The target is a DUF2203 domain-containing protein from a Chloroflexota bacterium, or possibly one domain of it: MPRRFSREEADALLPEIAPHLTQLRDLKHQNDETRSAVDDLQSTLKGNGHGLDVDMARLSRALQSTGAAINGLIERVTSLGVEVKDLELGLVDFRGERDGREIYLCWKLGEERVAFWHELNAGYASRQPLD

The starting design is an 84-residue minibinder: MREEIEEELRKVDEQIEEAERAYKRDEPVEVWAKYIQIQKYKDKVKGVSPEALEIMLYWGRVPAKEFLKFLESLKEYLEEELKR

Co-folded model of the target and the binder:
């Protein structure tokens, strides 16, 4: 059974998870840039057949390294009972309760505190203020 | 448990709808945020190659058709679990 959070309990986790979410966003950007470099290099090699296998191997290892780091941070945040929803926004959900039913408390990087919620089958776009 | 399986099925149904929209637009699906789900069920799905699973787990973006194969097989698995 997933951990349930009050608004105050979720707020208390923000100082711990915000640095992880910032790092996740930065790693995703690094991974995206490396992938673009791989795609560009593959296009060049197909076009002229040049042997740049050392550069391709280096880029592939960088993709794997940043990917593993991303997955490790997702595991770390998840171990606190928090669900990561979007790496670009730094968006997370906390399982909570409202009017006797389960809901998600919703927060993203840049928001001062947990101030929104949505139904379990909904998401960020339909979130509502807690107050 | 039954409640957990039903919750996962609702999640999977929403993911299928999203992935179908991406497929129609010829767009890939980003799956970084689905890592925990994919890792949990990778050994329960059928018809998804080991190479496709590695792409989902470590490359964070996959053709929509490949993610649909994963989701549809996961849906079948979860539906069978509800019958037990």
């Amino acid at each position: 059974m997933p951990r349930r959070f009050s608004r105050e309990e979720a707020d208390a986790l923000l100082p711990e998870i915000a640095p992880h979410l910032t790092q996740l966003r930065d790693l995703k950007h690094q991974n995206d840039e490396t992938r673009s470099a791989v795609d560009d290099l593959q296009s060049t090699l197909k076009g002229n057949g040049h042997g740049l296998d050392v550069d391709m191997a280096r880029l592939s290892r960088a993709l794997q390294s940043t990917g593993a780091a991303i997955n490790g941070l997702i595991e770390r945040v998840t171990s606190l009972g928090v669900e990561v929803k979007d790496l670009e926004l730094g968006l997370v959900d906390f399982r909570g309760e409202r009017d006797g039913r389960e809901i998600y408390l919703c927060w993203k990087l840049g928001e001062e505190r947990v101030a929104f919620w949505h139904e379990l089958n909904a998401g960020y776009a339909s979130r509502q203020p807690l107050d | 448990m039954r409640e957990e399986i039903e919750e996962e099925l609702r999640k999977v149904d929403e993911q299928i709808e999203e992935a179908e929209r991406a497929y129609k637009r010829d767009e890939p699906v980003e799956v970084w945020a689905k890592y925990i789900q994919i890792q949990k069920y990778k050994d329960k799905v059928k018809g998804v190659s080991p190479e496709a699973l590695e792409i989902m787990l470590y490359w964070g973006r996959v053709p929509a058709k490949e993610f649909l194969k994963f989701l549809e097989s996961l849906k079948e698995y979860l539906e069978e679990e509800l019958k037990r």

The site spans several parts of the target. Its helices present Lys28, Asp32 and Arg35, along with a stretch from Gly67 to Thr78. Its strands supply Glu83, Val84 and Arg95, and its loops add the N-terminus, Leu87 and Leu120 to Gly123. The binder faces this surface with three helices and their neighboring loops.

All structures and binding effects here are computed, and none has been tested by experiment. Each variant is built on the current lead, the best design so far, and compared with it.

## Variant 1: positions 7 and 61

Taken together, glutamate 7 to tyrosine and arginine 61 to aspartate are predicted to disfavor binding. In the binder's first helix, Glu7 forms a salt bridge with target Arg95. Tyrosine instead lies against target Arg95 and Leu120 and hydrogen-bonds to Tyr104. The binder's loop residue Arg61 pairs with target Asp32, whereas aspartate finds no stable partner. The new contacts may not repay the lost charge pairs, and the starting design remains the lead.

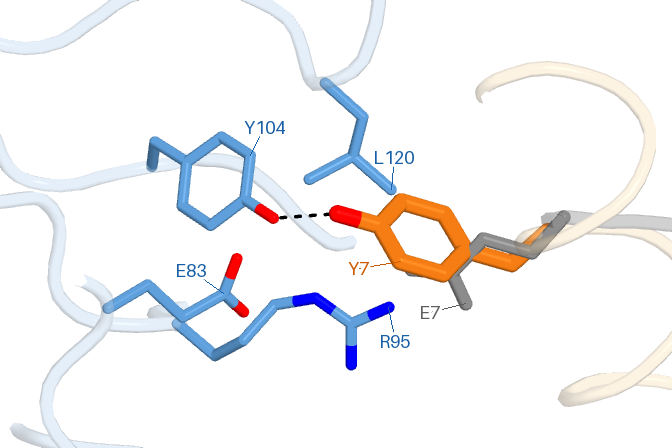
Glutamate 7 to tyrosine near target Glu83, Arg95, Tyr104 and Leu120, with the old side chain gray, the new one orange and target residues blue. Throughout, dashed lines are the polar contacts of just the one model drawn; the text goes by what most predictions agree on, which may be fewer bonds.

## Variant 2: position 35

The tyrosine 35 to phenylalanine variant shows poorer predicted binding. In the binder's second helix, either ring rests against target Asn71 and Glu75, but only tyrosine has a hydroxyl to donate a hydrogen bond to Glu75. Losing that bond is the likely cost in this setting, and the edit is set aside.

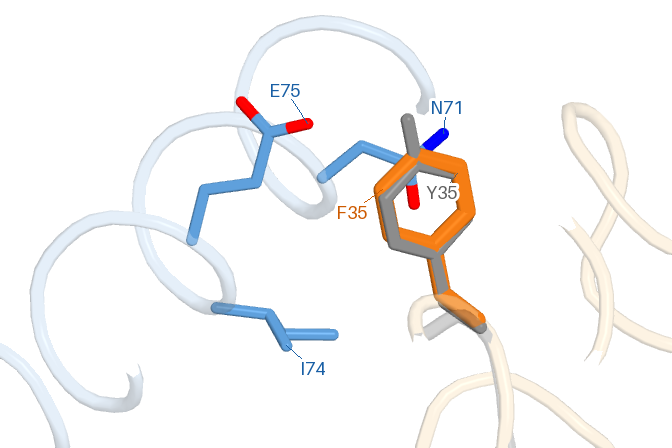
Tyrosine 35 to phenylalanine beside target Asn71, Ile74 and Glu75.

## Variant 3: position 14

Engineered into the current lead, glutamate 14 to tyrosine tightens modeled binding. From the binder's first helix, glutamate touches only target Asn121, while tyrosine extends across Asn121, Ala122 and Gly123. Binder Glu7 also comes to rest on target Leu120. Alanine and glycine leave the backbone accessible, so a broad, flat ring probably suits this loop better than a flexible acid. This variant becomes the lead.

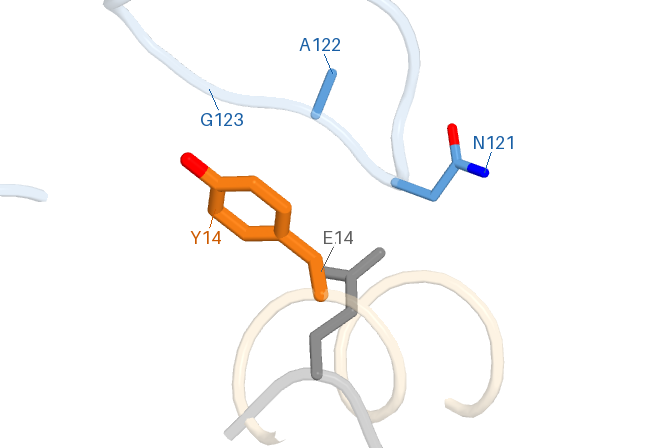
Glutamate 14 to tyrosine beside target Asn121, Ala122 and Gly123.

## Variant 4: positions 11 and 33

After lysine 11 to histidine and alanine 33 to glutamate, predicted affinity is lower. Histidine, shorter and mostly uncharged, gives up the salt bridge from the binder's first helix to target Glu83. In the binder's loop, Ala33 touches target Lys85. Glutamate reaches on to Asp86 and Leu87 and hydrogen-bonds to the Leu87 backbone, but brings its charge close to acidic Asp86. Either the lost pair or the new repulsion could be responsible, and neither edit is kept.

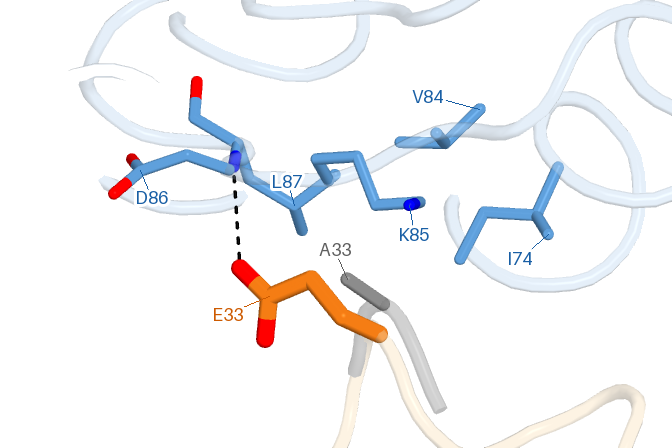
Alanine 33 to glutamate near target Val84, Lys85, Asp86 and Leu87.

## Variant 5: positions 14 and 35

For tyrosine 14 to threonine with tyrosine 35 to asparagine, the prediction is a large drop in affinity. Thr14 no longer holds the target's Asn121 loop. Asn35 hydrogen-bonds to target Asn71 but loses the ring's packing and the bond to Glu75. Binder Lys11 also parts from target Glu83. Small polar groups seem unable to cover the surface that the rings did, though the blame cannot be divided. The lead keeps both tyrosines.

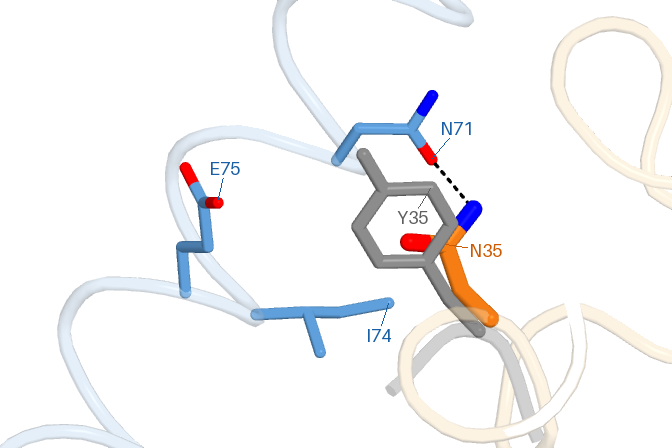
Tyrosine 35 to asparagine beside target Asn71, Ile74 and Glu75.

## Variant 6: position 32

Were the binder to take on tryptophan 32 to tyrosine, the expected result would be a loss of binding. From its loop, Trp32 nestles against target Gly67, Ile70 and Leu87. Tyrosine retains the latter two, leaves Gly67, touches Lys28 and Asn31, and hydrogen-bonds to Asn31, Asp32 and Arg35. Polar groups must shed water to form such bonds, so these may be worth less than the larger indole's fit on a nonpolar patch. Tryptophan stays.

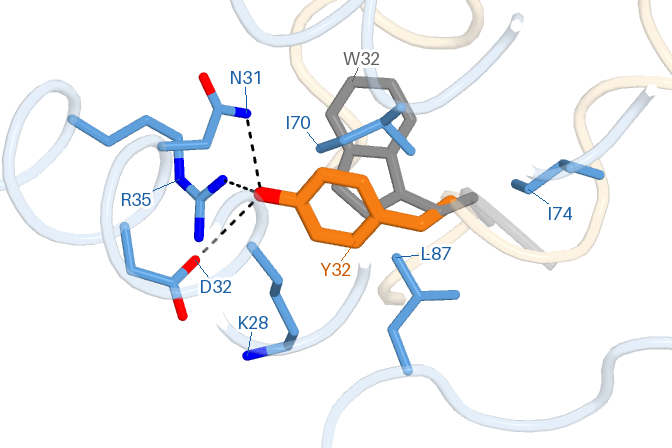
Tryptophan 32 to tyrosine among target Lys28, Asn31, Asp32, Arg35, Ile70 and Leu87.

## Variant 7: positions 4 and 30

In combination, glutamate 4 to aspartate and glutamate 30 to aspartate appear to disfavor binding in the model. Either acid at position 4, early in the binder's first helix, only grazes target Met1 and Pro2. In the binder's loop, Glu30 both pairs with target Lys28 and lies along it. Aspartate, one methylene shorter, keeps the salt bridge but not the packing. That suggests length matters as well as charge, and the lead is unchanged.

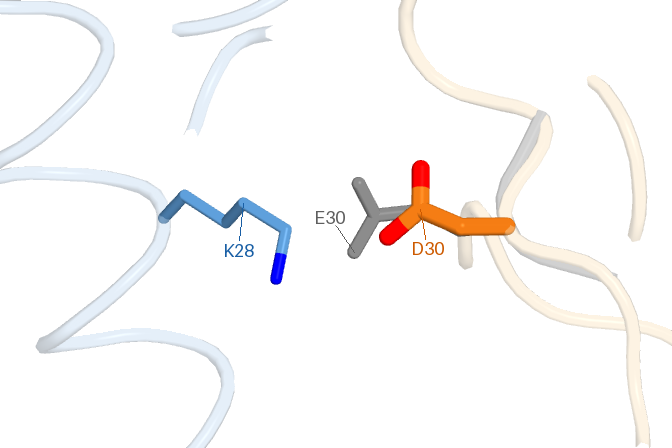
Glutamate 30 to aspartate beside target Lys28.

## Variant 8: positions 30 and 58

The variant with glutamate 30 to arginine and tyrosine 58 to glutamine shows far poorer predicted binding. Its placement on the target is too uncertain for new contacts to be read. In the lead, Tyr58 of the third helix merely brushes target Gly67 and Asn71, while Glu30 pairs with target Lys28. Reversing that charge is a plausible cause, but the second edit may contribute. Both are discarded.

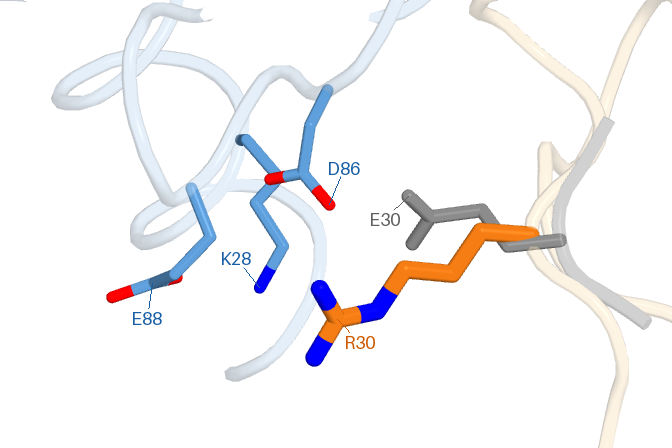
Glutamate 30 to arginine, with target Lys28, Asp86 and Glu88.

## Variant 9: positions 14 and 30

Introduced into the current lead, tyrosine 14 to valine and glutamate 30 to tyrosine greatly loosen modeled binding. Again no reliable arrangement emerges, so we can reason only from what is removed: the ring on the target's Asn121 loop and the acid paired with target Lys28. Valine is also a poorer helix former than many residues. Neither edit goes forward.

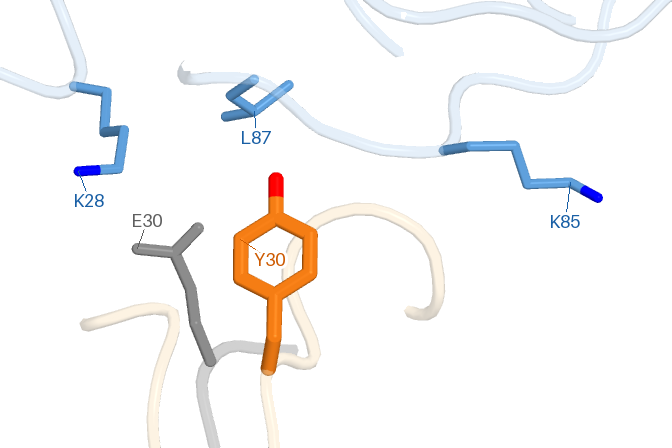
Glutamate 30 to tyrosine, with target Lys28, Lys85 and Leu87.

## Variant 10: positions 4 and 61

With glutamate 4 to asparagine and arginine 61 to methionine, the computed affinity is lower. Asn4 settles against target Met1, which glutamate hardly reaches. Met61, being neutral, cannot keep the salt bridge to target Asp32 and only skims Arg35. As in variant 1, a setback accompanies the loss of Arg61, hinting that its pairing outweighs its closeness to positive target residues. The lead stands.

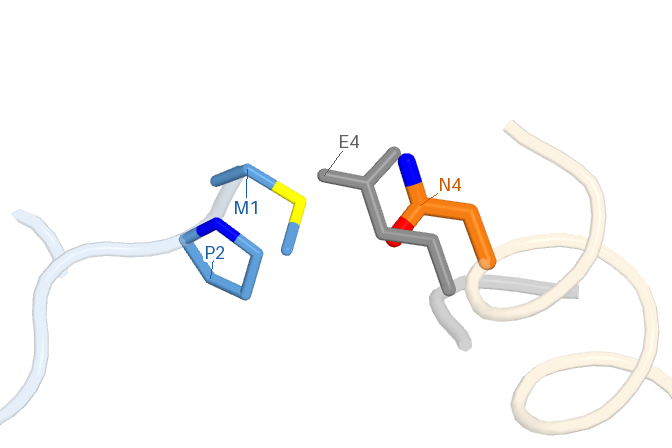
Glutamate 4 to asparagine near target Met1 and Pro2.

## Variant 11: position 59

For tryptophan 59 to asparagine, predicted affinity comes out about level. In the binder's third helix, Trp59 leans on target Leu63 and Gln64 and makes a backbone hydrogen bond to Arg35. Asparagine keeps the bond and loses the packing, which suggests that this indole, unlike Trp32, adds little. With no clear gain, the edit is not adopted here.

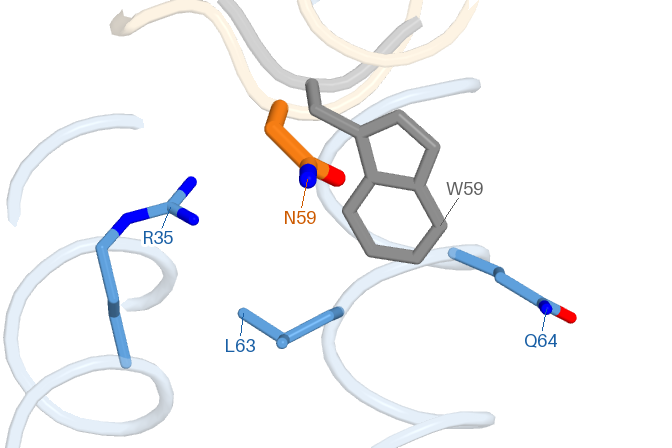
Tryptophan 59 to asparagine near target Arg35, Leu63 and Gln64.

## Variant 12: positions 3 and 33

If the binder took on glutamate 3 to histidine and alanine 33 to aspartate, a large loss of binding would be expected. Near the start of the first helix, His3 gains a hydrogen bond to target Glu102 where glutamate has no lasting contact. Asp33 touches target Lys85 as alanine does. Elsewhere, binder Glu7, Glu30 and Trp59 lose packing on target Leu120, Lys28 and Gln64, respectively. The edited residues' own contacts do not explain the fall, and both edits are dropped.

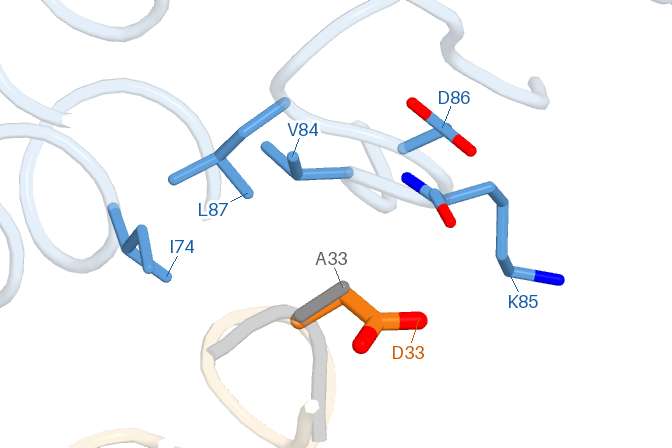
Alanine 33 to aspartate near target Val84, Lys85, Asp86 and Leu87.

## Variant 13: positions 7 and 35

Taken as a pair, glutamate 7 to aspartate and tyrosine 35 to phenylalanine are predicted to favor binding. Asp7 keeps the salt bridge to target Arg95 and withdraws from Leu120 and from the like charge of Glu102. Phe35 again rests on target Asn71 and Glu75 without the hydrogen bond. Binder Glu3 and Glu4 also gain contact with target Met1.

Phenylalanine alone was unfavorable in variant 2, so the shorter acid may be helping by easing repulsion. However, Asp7 is not tested alone, and the lead has acquired Tyr14 since that variant. Both edits enter the new lead.

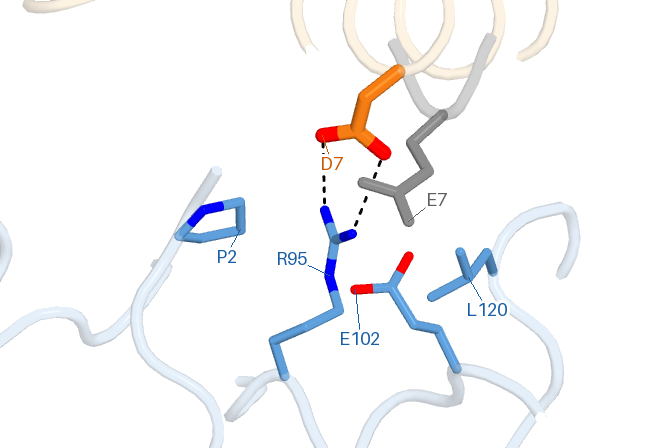
Glutamate 7 to aspartate near target Pro2, Arg95, Glu102 and Leu120.

## Variant 14: positions 55 and 59

The variant with isoleucine 55 to methionine and tryptophan 59 to asparagine shows better predicted binding. Position 55, in the binder's third helix, makes no sustained target contact with either side chain. Asn59 now lies against target Arg35, giving up the backbone bond to it and the packing on Leu63 and Gln64. Binder Trp32 adds contact with target Asn31, and binder Arg61 is no longer close to target Arg35.

Asn59 alone was neutral in an earlier lead, so the gain may come from a subtle repositioning by the pair; the contacts leave this open. Both edits are carried forward.

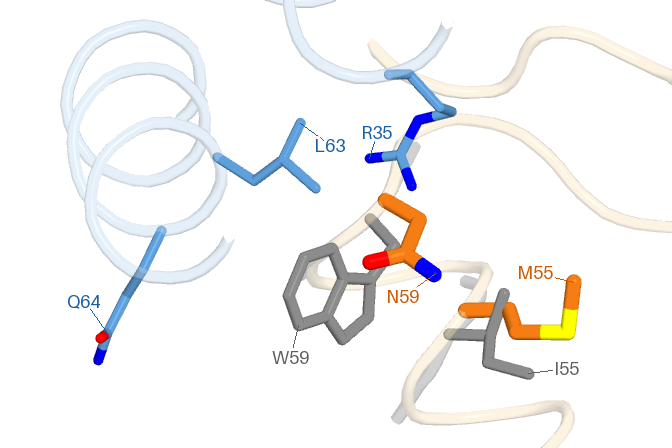
Tryptophan 59 to asparagine and isoleucine 55 to methionine, with target Arg35, Leu63 and Gln64.

## Variant 15: positions 11 and 36

Built into the current lead, lysine 11 to arginine and isoleucine 36 to tyrosine sharply loosen modeled binding. Arg11 preserves the salt bridge to target Glu83 and, like lysine, sits near Arg95. In the binder's second helix, Tyr36 adds target Ile74 to isoleucine's contacts with Glu75 and Thr78. The bulkier side chains may strain the fit, but the contacts offer no clear cause for so large a loss. Neither is retained.

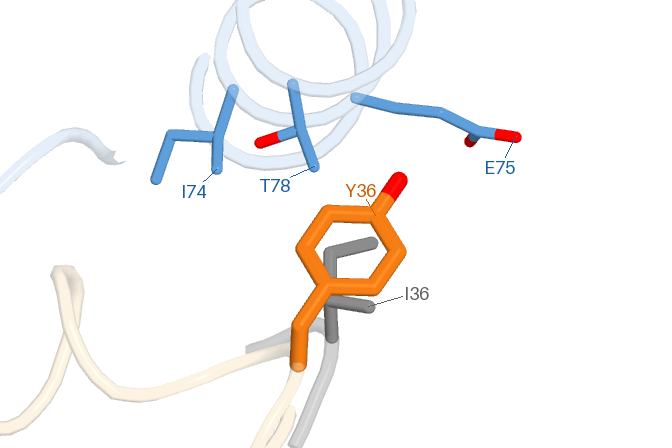
Isoleucine 36 to tyrosine beside target Ile74, Glu75 and Thr78.

## Variant 16: position 4

After glutamate 4 to leucine, predicted affinity is about the same. Leucine packs against target Met1, which glutamate only grazes. Chain ends are often mobile, so a nonpolar contact there may be worth little. The lead keeps Glu4.

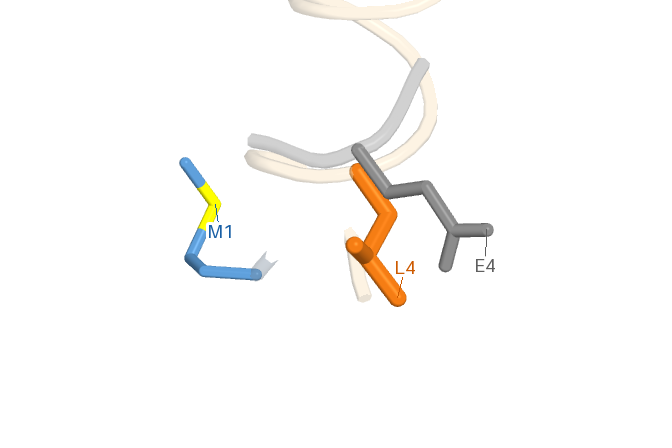
Glutamate 4 to leucine beside target Met1.

## Variant 17: positions 7 and 32

For aspartate 7 to glycine with tryptophan 32 to arginine, the model points steeply downward on affinity. Glycine loses the salt bridge to target Arg95, which binder Glu8 takes up, and may destabilize the first helix. Arg32 still touches target Ile70 and Leu87 but leaves Asn31 and Gly67 and places a positive charge near Arg35. Binder Glu30 also lets go of target Lys28. Damage in both regions probably adds up, and the lead is unchanged.

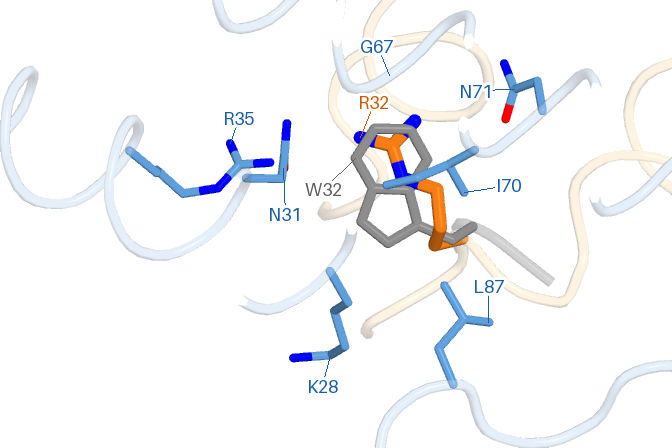
Tryptophan 32 to arginine among target Asn31, Arg35, Gly67, Ile70 and Leu87.

## Variant 18: position 4

Were the binder to take on glutamate 4 to aspartate, essentially no change in binding would be expected. Aspartate gains a hydrogen bond to the backbone of target Met1, but this seems to matter as little as leucine's packing. The result also points toward Asp30 as the cause of the loss in variant 7, although the lead differs. The edit is not kept.

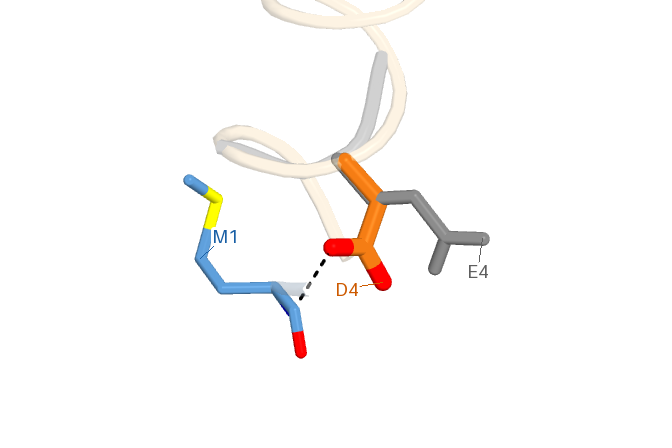
Glutamate 4 to aspartate beside target Met1.

## Variant 19: positions 30 and 32

Together, glutamate 30 to tryptophan and tryptophan 32 to isoleucine are predicted to disfavor binding strongly. The binder adopts a different pose. Trp30 abandons target Lys28 for Ile74, Val84 and Leu87, while Ile32 retains only target Ile70 from the old indole's contacts. A tryptophan moved along the loop apparently cannot replace the original arrangement of acid and ring, and the variant is set aside.

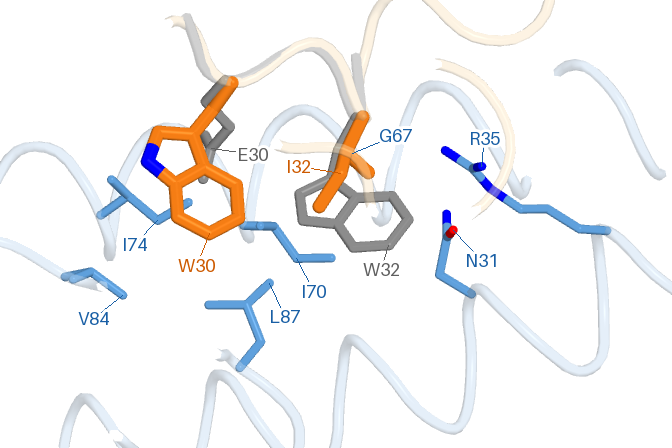
Tryptophan 32 to isoleucine and glutamate 30 to tryptophan near target Ile70, Ile74, Val84 and Leu87, with the old binder laid onto the new pose.

## The resulting design

The best design overall is variant 14: MREEIEDELRKVDYQIEEAERAYKRDEPVEVWAKFIQIQKYKDKVKGVSPEALEMMLYNGRVPAKEFLKFLESLKEYLEEELKR

It carries glutamate 7 to aspartate, glutamate 14 to tyrosine, tyrosine 35 to phenylalanine, isoleucine 55 to methionine and tryptophan 59 to asparagine. Its predicted binding is far better than that of the starting design, and its interface is modeled with confidence.

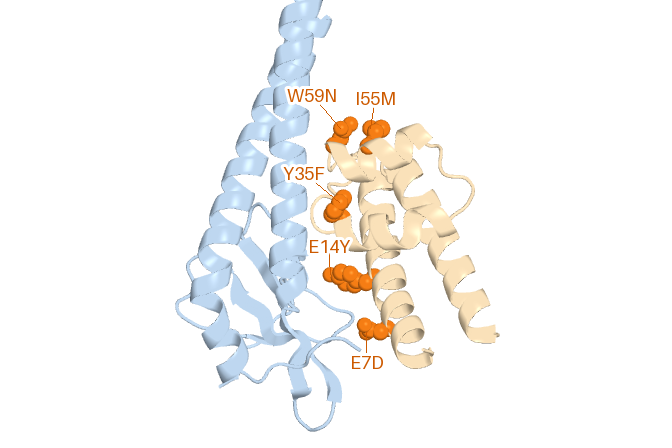
The whole final complex, with the target pale blue, the binder pale orange and side chains that differ from the start as orange spheres.

## What this target wants

The predictions favor large rings at binder positions 32 and 14: tryptophan on the target patch of Gly67, Ile70 and Leu87, and tyrosine over the target's Asn121 loop. Both preferences are supported by single edits. Position 35 appears to suit a ring against target Asn71 and Glu75, with phenylalanine favored only in the design that also has Asp7.

Around these, the models favor matched charges: binder Asp7 with target Arg95, Lys11 with Glu83, Glu30 with Lys28, and Arg61 with Asp32. This evidence comes from paired edits and is less direct, as is the case for keeping a small alanine at 33 and isoleucine at 36. Binder positions 4 and 59 look tolerant, and Asn59 is favored in company with Met55.

The predictions argue against shrinking the rings at 14, 32 and 35, removing or reversing the paired charges, shortening Glu30, or putting an acid at 33 near target Asp86. They also caution against valuing a new contact for its own sake, since added hydrogen bonds and packing often come with no predicted gain.